# Design review: a minibinder for Dictyostelium NEDD8-like protein 2

The target is the ubiquitin-like protein NEDD8-like protein 2 from Dictyostelium.

Target sequence: MNINLQFHSTGKRTELNFDETDKIELIKNSIRIMEGINPQEQKLIFDGKVLKDTSTLKSCGIKDGSTISVLFEKSSNFLK

Starting binder sequence: SPEERAHFAYVAPMMALFGQGLSEKEVQAQVRKDLREGKVGPMTREMIRDMGVPEFVLIVRKIWPAAQ

The two are predicted to dock like this:
Amino acid sequence: MNINLQFHSTGKRTELNFDETDKIELIKNSIRIMEGINPQEQKLIFDGKVLKDTSTLKSCGIKDGSTISVLFEKSSNFLK
Amino acid sequence: SPEERAHFAYVAPMMALFGQGLSEKEVQAQVRKDLREGKVGPMTREMIRDMGVPEFVLIVRKIWPAAQ
């Protein structure tokens, strides 16, 4: 299924393909490779809720065409 | 940063390997060779240590169509 990632800081949108049994941690690792930001510094929000790393996309109610908001909250960015 | 530039400079050619038709397993073998030869920068090496070669390669394959 195709998922839209909406990056809060830049307004950038990126579409990636995942399976409904994939976990949120796979999305965070994908963002790590694309953006260079560690998963512990990422906050993923869907339907007003912060998503847990161990949850599957299905269990979060994420479907084809859903948009997940991505926020970055790392210590080094905290100091800028 | 230099580390981020090295990371993206490594990932971009790896995406091209998928464009050439290499399988995930073939790309995994290339990554393991690059690690042995010291061709992988510290940021990318840490990512591979944390997630493993198979997941790292899988993700790059997922990113590749979006980068086209």
């Amino acid at each position: 299924m195709n998922i839209n990632l909406q990056f809060h800081s830049t307004g950038k949108r990126t579409e990636l393909n995942f399976d409904e049994t994939d976990k949120i941690e796979l999305i965070k690792n994908s963002i790590r490779i694309m953006e260079g930001i560690n998963p512990q510094e990422q906050k993923l929000i869907f339907d007003g809720k912060v998503l847990k790393d161990t949850s599957t996309l299905k269990s979060c109610g994420i479907k084809d065409g859903s948009t997940i908001s991505v926020l970055f909250e790392k210590s080094s960015n905290f100091l800028k | 940063s230099p580390e981020e530039r090295a990371h993206f400079a490594y990932v971009a050619p790896m995406m091209a390997l998928f464009g050439q038709g290499l399988s995930e397993k073939e790309v995994q073998a290339q990554v393991r060779k690059d690690l042995r030869e010291g061709k992988v920068g510290p940021m990318t090496r840490e990512m591979i240590r944390d997630m493993g070669v198979p997941e790292f390669v899988l993700i790059v394959r997922k990113i590749w169509p979006a980068a086209q």

All structures here are predicted, and each effect comes from comparing computed interfaces rather than from measurement.

## 1. F8Y/E46G/E55V

In the starting binder, Phe8 rests against the target's Met34 and Glu35, and Glu46 grazes Arg32. Binder Glu55 touches target Leu26 and hydrogen-bonds to Asn29. Together, the swaps are predicted to weaken binding. Tyr8 hydrogen-bonds to the Met34 backbone but leaves Glu35, Gly46 stays marginal, and Val55 only brushes Leu26. Losing the Asn29 bond may contribute, though no swap is isolated.

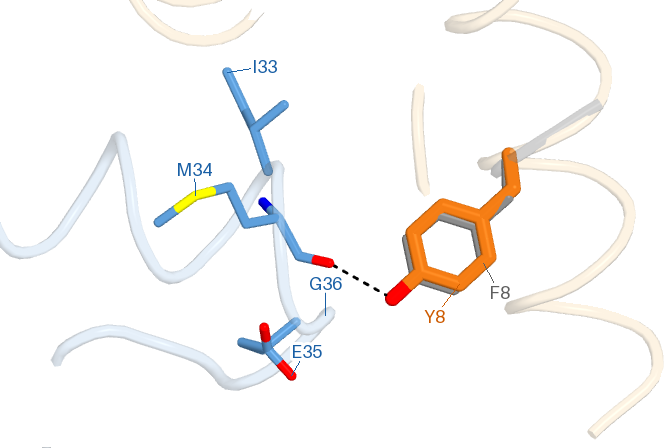
F8Y, with the old side chain gray, the new one orange, and target Ile33, Met34, Glu35 and Gly36 blue. Each close-up shows one of several predicted models, with close polar atoms joined by dashes; a bond that most other predictions lack is treated as absent in the text.

## 2. M47T/F56Y/K62R

Binder Met47 and Phe56 both contact target Ile33, and Met47 also meets Arg32. Binder Lys62 lies against target Phe18 and hydrogen-bonds to the Asn17 backbone. Predicted affinity falls sharply. Tyr56 stays on Ile33, while Thr47 leaves it and hydrogen-bonds to Arg32. Arg62 switches to salt bridges with target Asp19 and Asp22, and binder Ile63 moves from target Ile33 and Met34 to Leu16. The interface seems to shift, at a cost the new polar contacts do not repay.

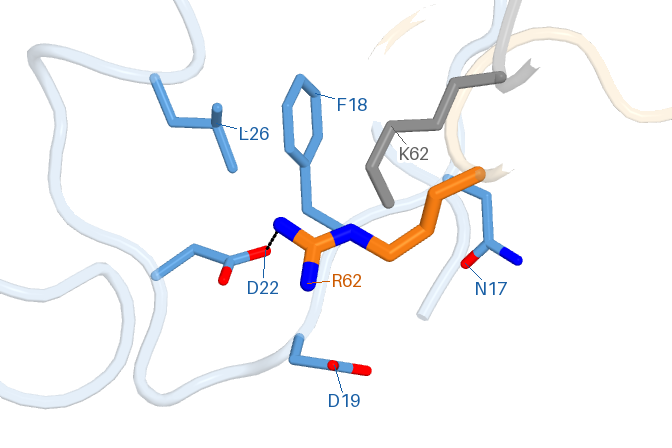
K62R beside target Asn17, Phe18, Asp19 and Asp22.

## 3. E4R

Glu4, in the binder's first helix, has no stable contact with the target. The variant is predicted to bind better and becomes the parent sequence. Arg4 donates a hydrogen bond to the backbone of target Glu35, which a glutamate side chain cannot normally do. A positive charge probably also suits this acidic neighbor.

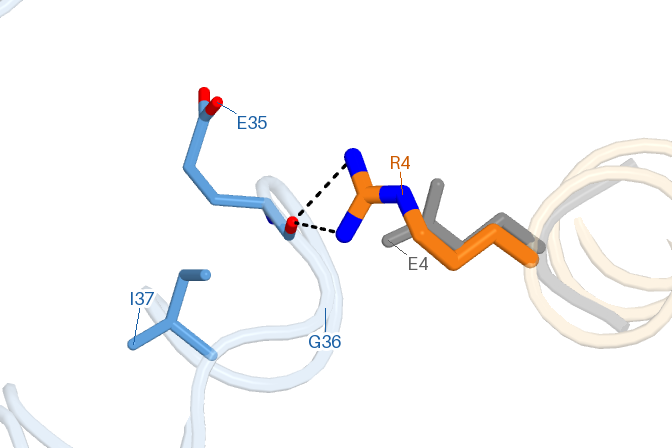
E4R with target Glu35, Gly36 and Ile37.

## 4. M47K/E55I/V60Y

In the parent sequence, Met47 covers target Arg32 and Ile33, Glu55 engages Leu26 and Asn29, and Val60 skims Ile33. The combination is predicted to be strongly deleterious. The binder can no longer be placed reliably, so contacts offer no explanation. A lysine beside Arg32 or a bulky tyrosine near Ile33 could each be costly.

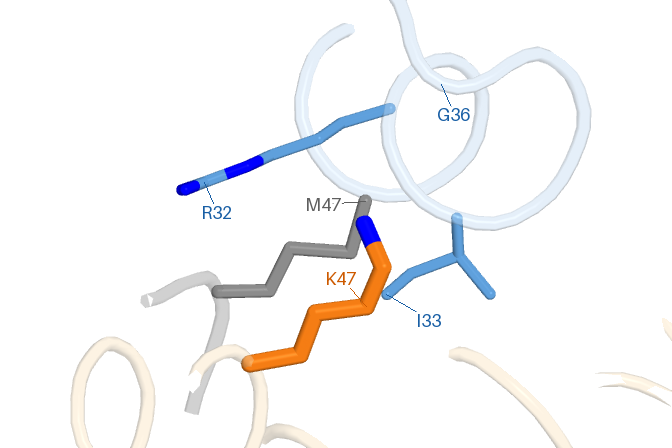
M47K near target Arg32, Ile33 and Gly36.

## 5. V11L/V60A/I63K

Binder Val11 and Val60 sit at the edge of target Ile33, while binder Ile63 presses on Ile33 and Met34. This design is predicted to bind far worse, and its docking is uncertain. One plausible cause is the charge that Lys63 brings to a hydrophobic patch, but either valine swap could share the blame.

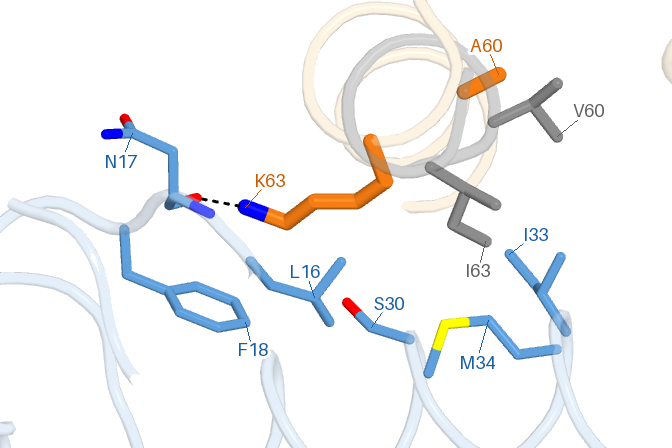
I63K and V60A with target Leu16, Ser30, Ile33 and Met34.

## 6. P13E/K33R/M47I

The binder's Pro13 and Lys33 make no lasting target contact, whereas Met47, in helix 3, touches target Arg32 and Ile33. Predicted affinity rises, and all three swaps join E4R in the parent sequence.

Ile47 keeps only Arg32, and binder Glu13 and Arg33 stay off the interface. Binder Val11 now meets target Ile33, and binder Met43 meets target Gly36. Meanwhile, binder His7 and Phe8 lose their packing against Ile33 and Met34, respectively. The branched isoleucine may let the helices settle differently, although the other swaps could also contribute.

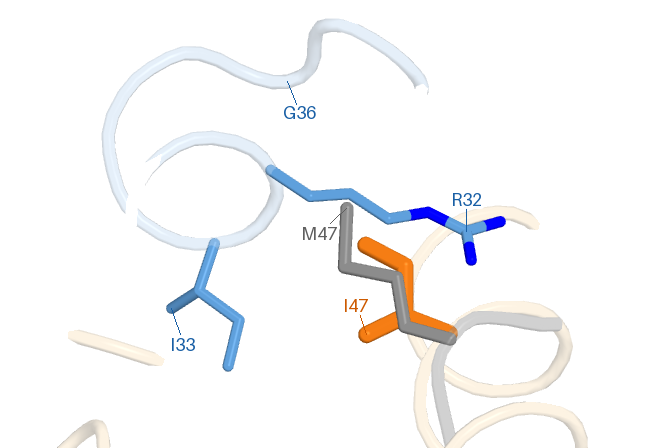
M47I alongside target Arg32, Ile33 and Gly36.

## 7. E46R/I47R/I63L

Binder Glu46 grazes target Arg32, Ile47 leans on it, and Ile63 contacts target Ile33 and Met34. These swaps are predicted to weaken binding greatly. No dependable arrangement emerges. Repulsion between the two new arginines and Arg32 is a reasonable guess, and the effect of Leu63 alone remains unknown.

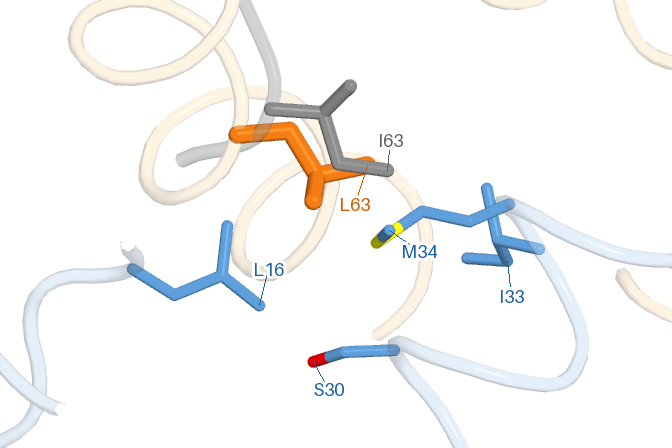
I63L among target Leu16, Ser30, Ile33 and Met34.

## 8. I47E/D50E/M51Q

Along binder helix 3, Ile47 touches target Arg32, Asp50 forms a salt bridge with it, and Met51 lies across target Asn29 and Ile33. Predicted affinity falls steeply, and the binder's position is unresolved. Making two hydrophobic residues polar probably sacrifices packing that extra negative charge near Arg32 cannot replace.

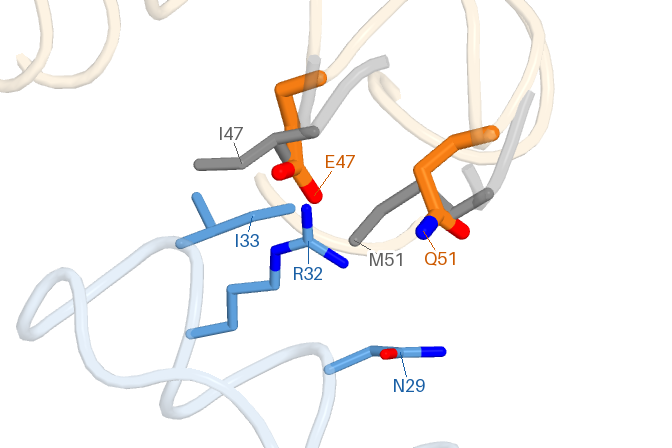
I47E and M51Q with target Asn29, Arg32 and Ile33.

## 9. F8Y/V11Y/D50F

The parent sequence sets Phe8 against target Glu35, Val11 against Ile33, and Asp50 in its salt bridge with Arg32. The variant is predicted to bind much worse. There is no trustworthy complex to inspect, but phenylalanine cannot form the salt bridge, and Tyr11 may crowd Ile33.

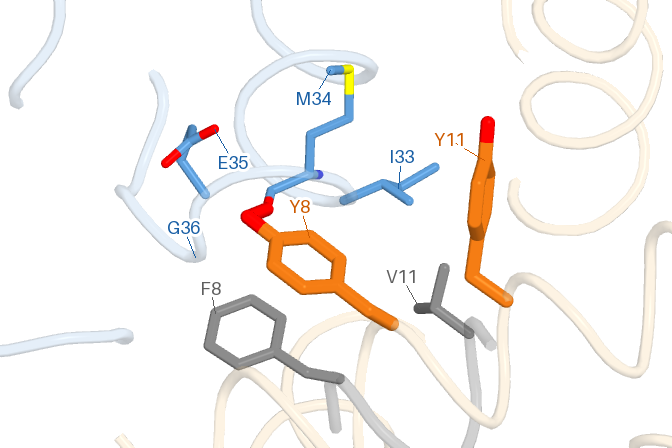
F8Y and V11Y beside target Ile33, Met34 and Glu35.

## 10. F8M

This step changes only binder Phe8, whose ring lies against Glu35 at the end of the target helix. The swap is predicted to be highly deleterious. Met8 merely brushes target Met34. Binder Arg4 gains a salt bridge to Glu35 but loses the hydrogen bond it makes to the target's Gly36 backbone in the parent sequence. A flexible chain apparently substitutes poorly for the flat ring.

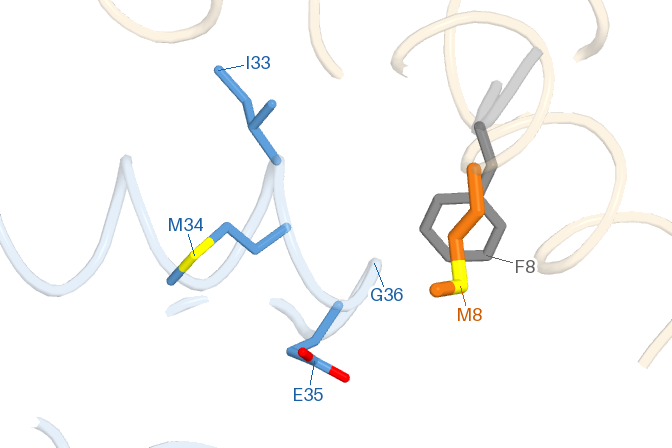
F8M with target Met34, Glu35 and Gly36.

## 11. E46D

Binder Glu46 makes only glancing contact with target Arg32. Shortening it is predicted to be neutral, and the parent sequence stays as it is. Asp46 keeps the same charge and the same faint contact, which suggests that reach matters little here.

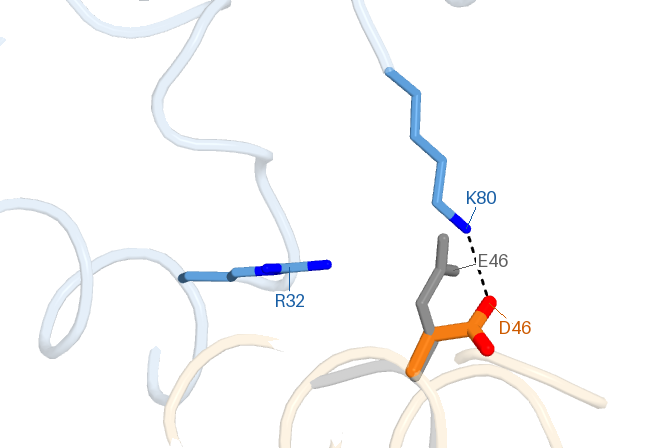
E46D with target Arg32 and Lys80.

## 12. F8N

A small amide replaces the binder's Phe8 ring next to target Glu35. Predicted affinity falls by a wide margin. Asn8 finds no consistent partner, and although binder Arg4 settles against Glu35, both it and Met43 lose target Gly36. As in step 10, the ring seems to support its neighbors' contacts as well as its own.

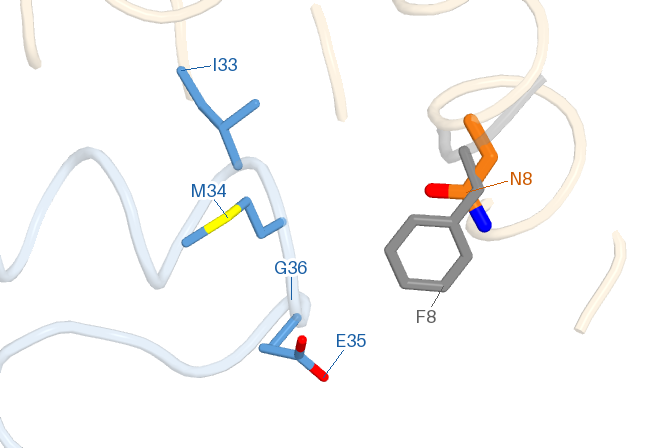
F8N near target Met34, Glu35 and Gly36.

## 13. E55K

Glu55, in binder helix 4, rests on target Leu26 and hydrogen-bonds to Asn29. Reversing its charge is predicted to weaken binding. Lys55 only skims target Glu25 and Asn29, and binder Met43 loses target Gly36. The site probably prefers a hydrogen-bond acceptor for the Asn29 amide, something valine and isoleucine also lack.

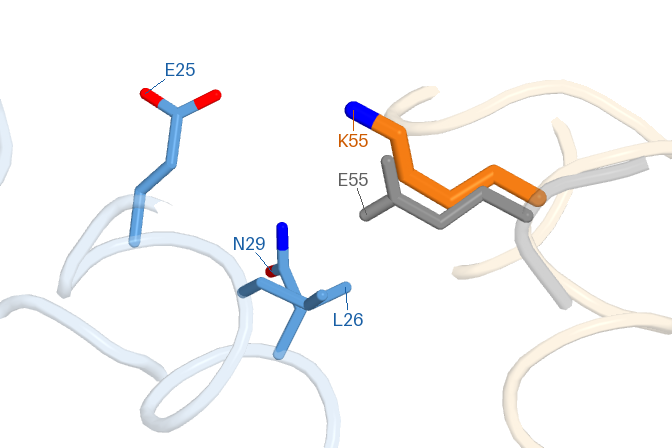
E55K beside target Glu25, Leu26 and Asn29.

## 14. V11A/D50T/I59L

Binder Val11 touches target Ile33, Asp50 pairs with Arg32, and Ile59 spans Leu26, Asn29, Ser30 and Ile33 on the target helix. Predicted affinity is essentially unchanged, and the swaps are not kept. Leu59 covers the same residues, Thr50 hydrogen-bonds to Arg32, and Ala11 hardly reaches Ile33. Binder His7 and Val60 close in on Ile33, and Ile63 on Ser30, perhaps offsetting the losses.

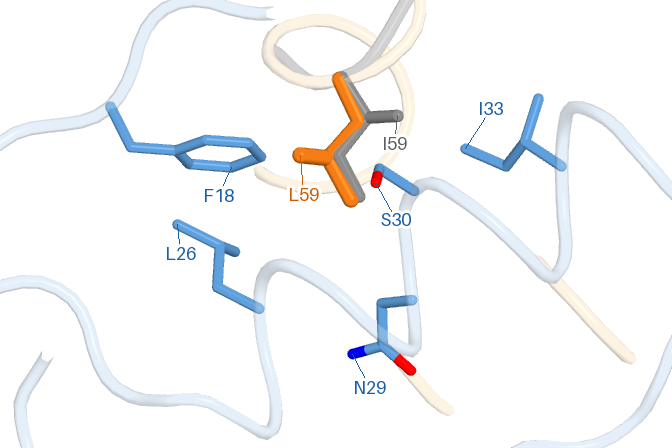
I59L with target Leu26, Asn29, Ser30 and Ile33.

## 15. R4H

Binder Arg4 hydrogen-bonds to the target backbone at Glu35 and Gly36. With histidine there, the design is predicted to bind worse. His4 only grazes both residues, probably because it lacks arginine's reach and spread of hydrogen-bond donors.

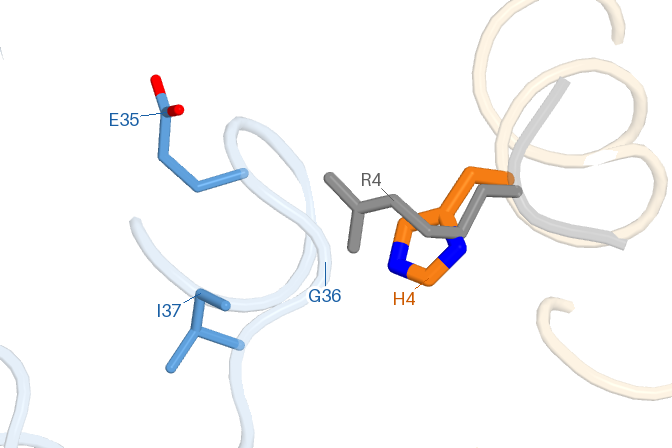
R4H alongside target Glu35, Gly36 and Ile37.

## 16. K62S

Binder Lys62 extends to a target strand, lying on Phe18 and bonding to the Asn17 backbone. Serine is predicted to weaken binding severely. Ser62 makes only slight contact with target Leu16, and binder Met43 loses target Gly36. Serine appears too short, yet the long arginine of step 2 also gives up these strand contacts, so length alone may not suffice.

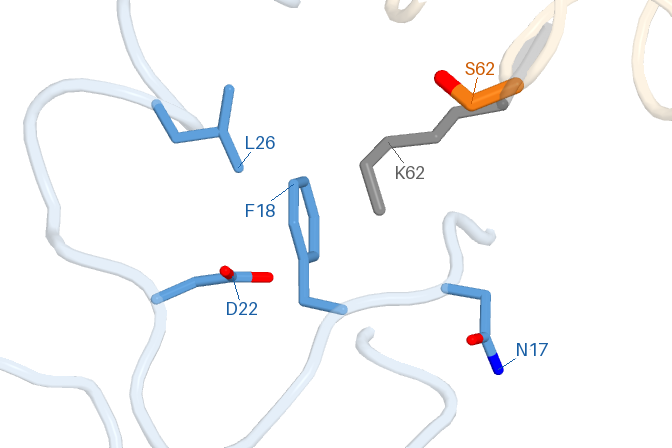
K62S near target Asn17, Phe18, Asp22 and Leu26.

## 17. F8Y

This swap, now made alone, adds a hydroxyl to the binder ring that lies against target Glu35. It is predicted to be deleterious, though less so than methionine or asparagine. Tyr8 trades that packing for a hydrogen bond to the Glu35 backbone. Keeping a ring probably limits the damage, while the hydroxyl may push it out of place.

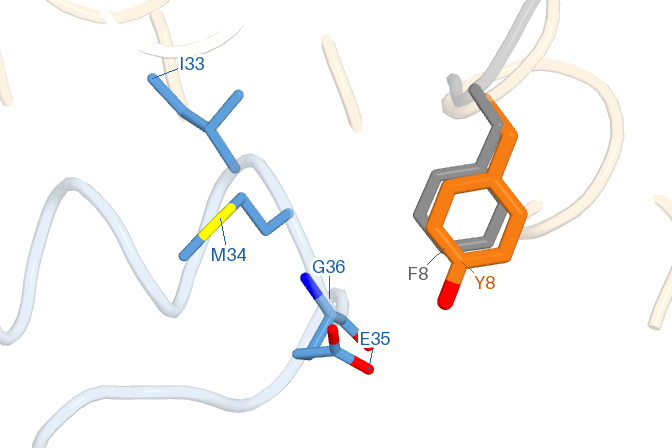
F8Y with target Ile33, Met34, Glu35 and Gly36.

## What the target wants

The best design overall carries E4R/P13E/K33R/M47I, from steps 3 and 6, and is predicted to bind far better than the start, with a confidently modelled interface.

Final sequence: SPERRAHFAYVAEMMALFGQGLSEKEVQAQVRRDLREGKVGPMTREIIRDMGVPEFVLIVRKIWPAAQ

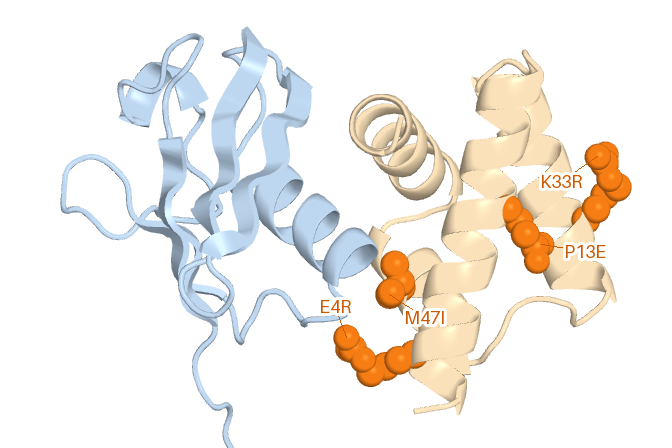
The whole final complex, with the target pale blue, the binder pale orange and side chains that differ from the start as orange spheres.

The predictions favor a hydrophobic face around target Ile33, supplied by binder Val11, Met51, Phe56, Ile59 and Ile63, with His7 bonding to the Ile33 backbone. Beside it, target Arg32 takes nonpolar packing from Ile47 and a polar partner at binder position 50. Aspartate at 46 is tolerated, as is the combination V11A/D50T/I59L.

Single swaps give the clearest preferences around that core. The binder does best with a long hydrogen-bond donor, Arg4, at the Glu35 and Gly36 backbone, and a plain aromatic ring, Phe8, against Glu35. It also benefits from an acceptor, Glu55, for Asn29, and from Lys62 reaching Asn17 and Phe18.

The predictions argue most directly against removing the ring at binder position 8 or truncating Lys62. They also disfavor charged or polar residues at binder positions 47, 51 and 63 and tyrosine at 11 or 60, although that evidence comes only from combined swaps.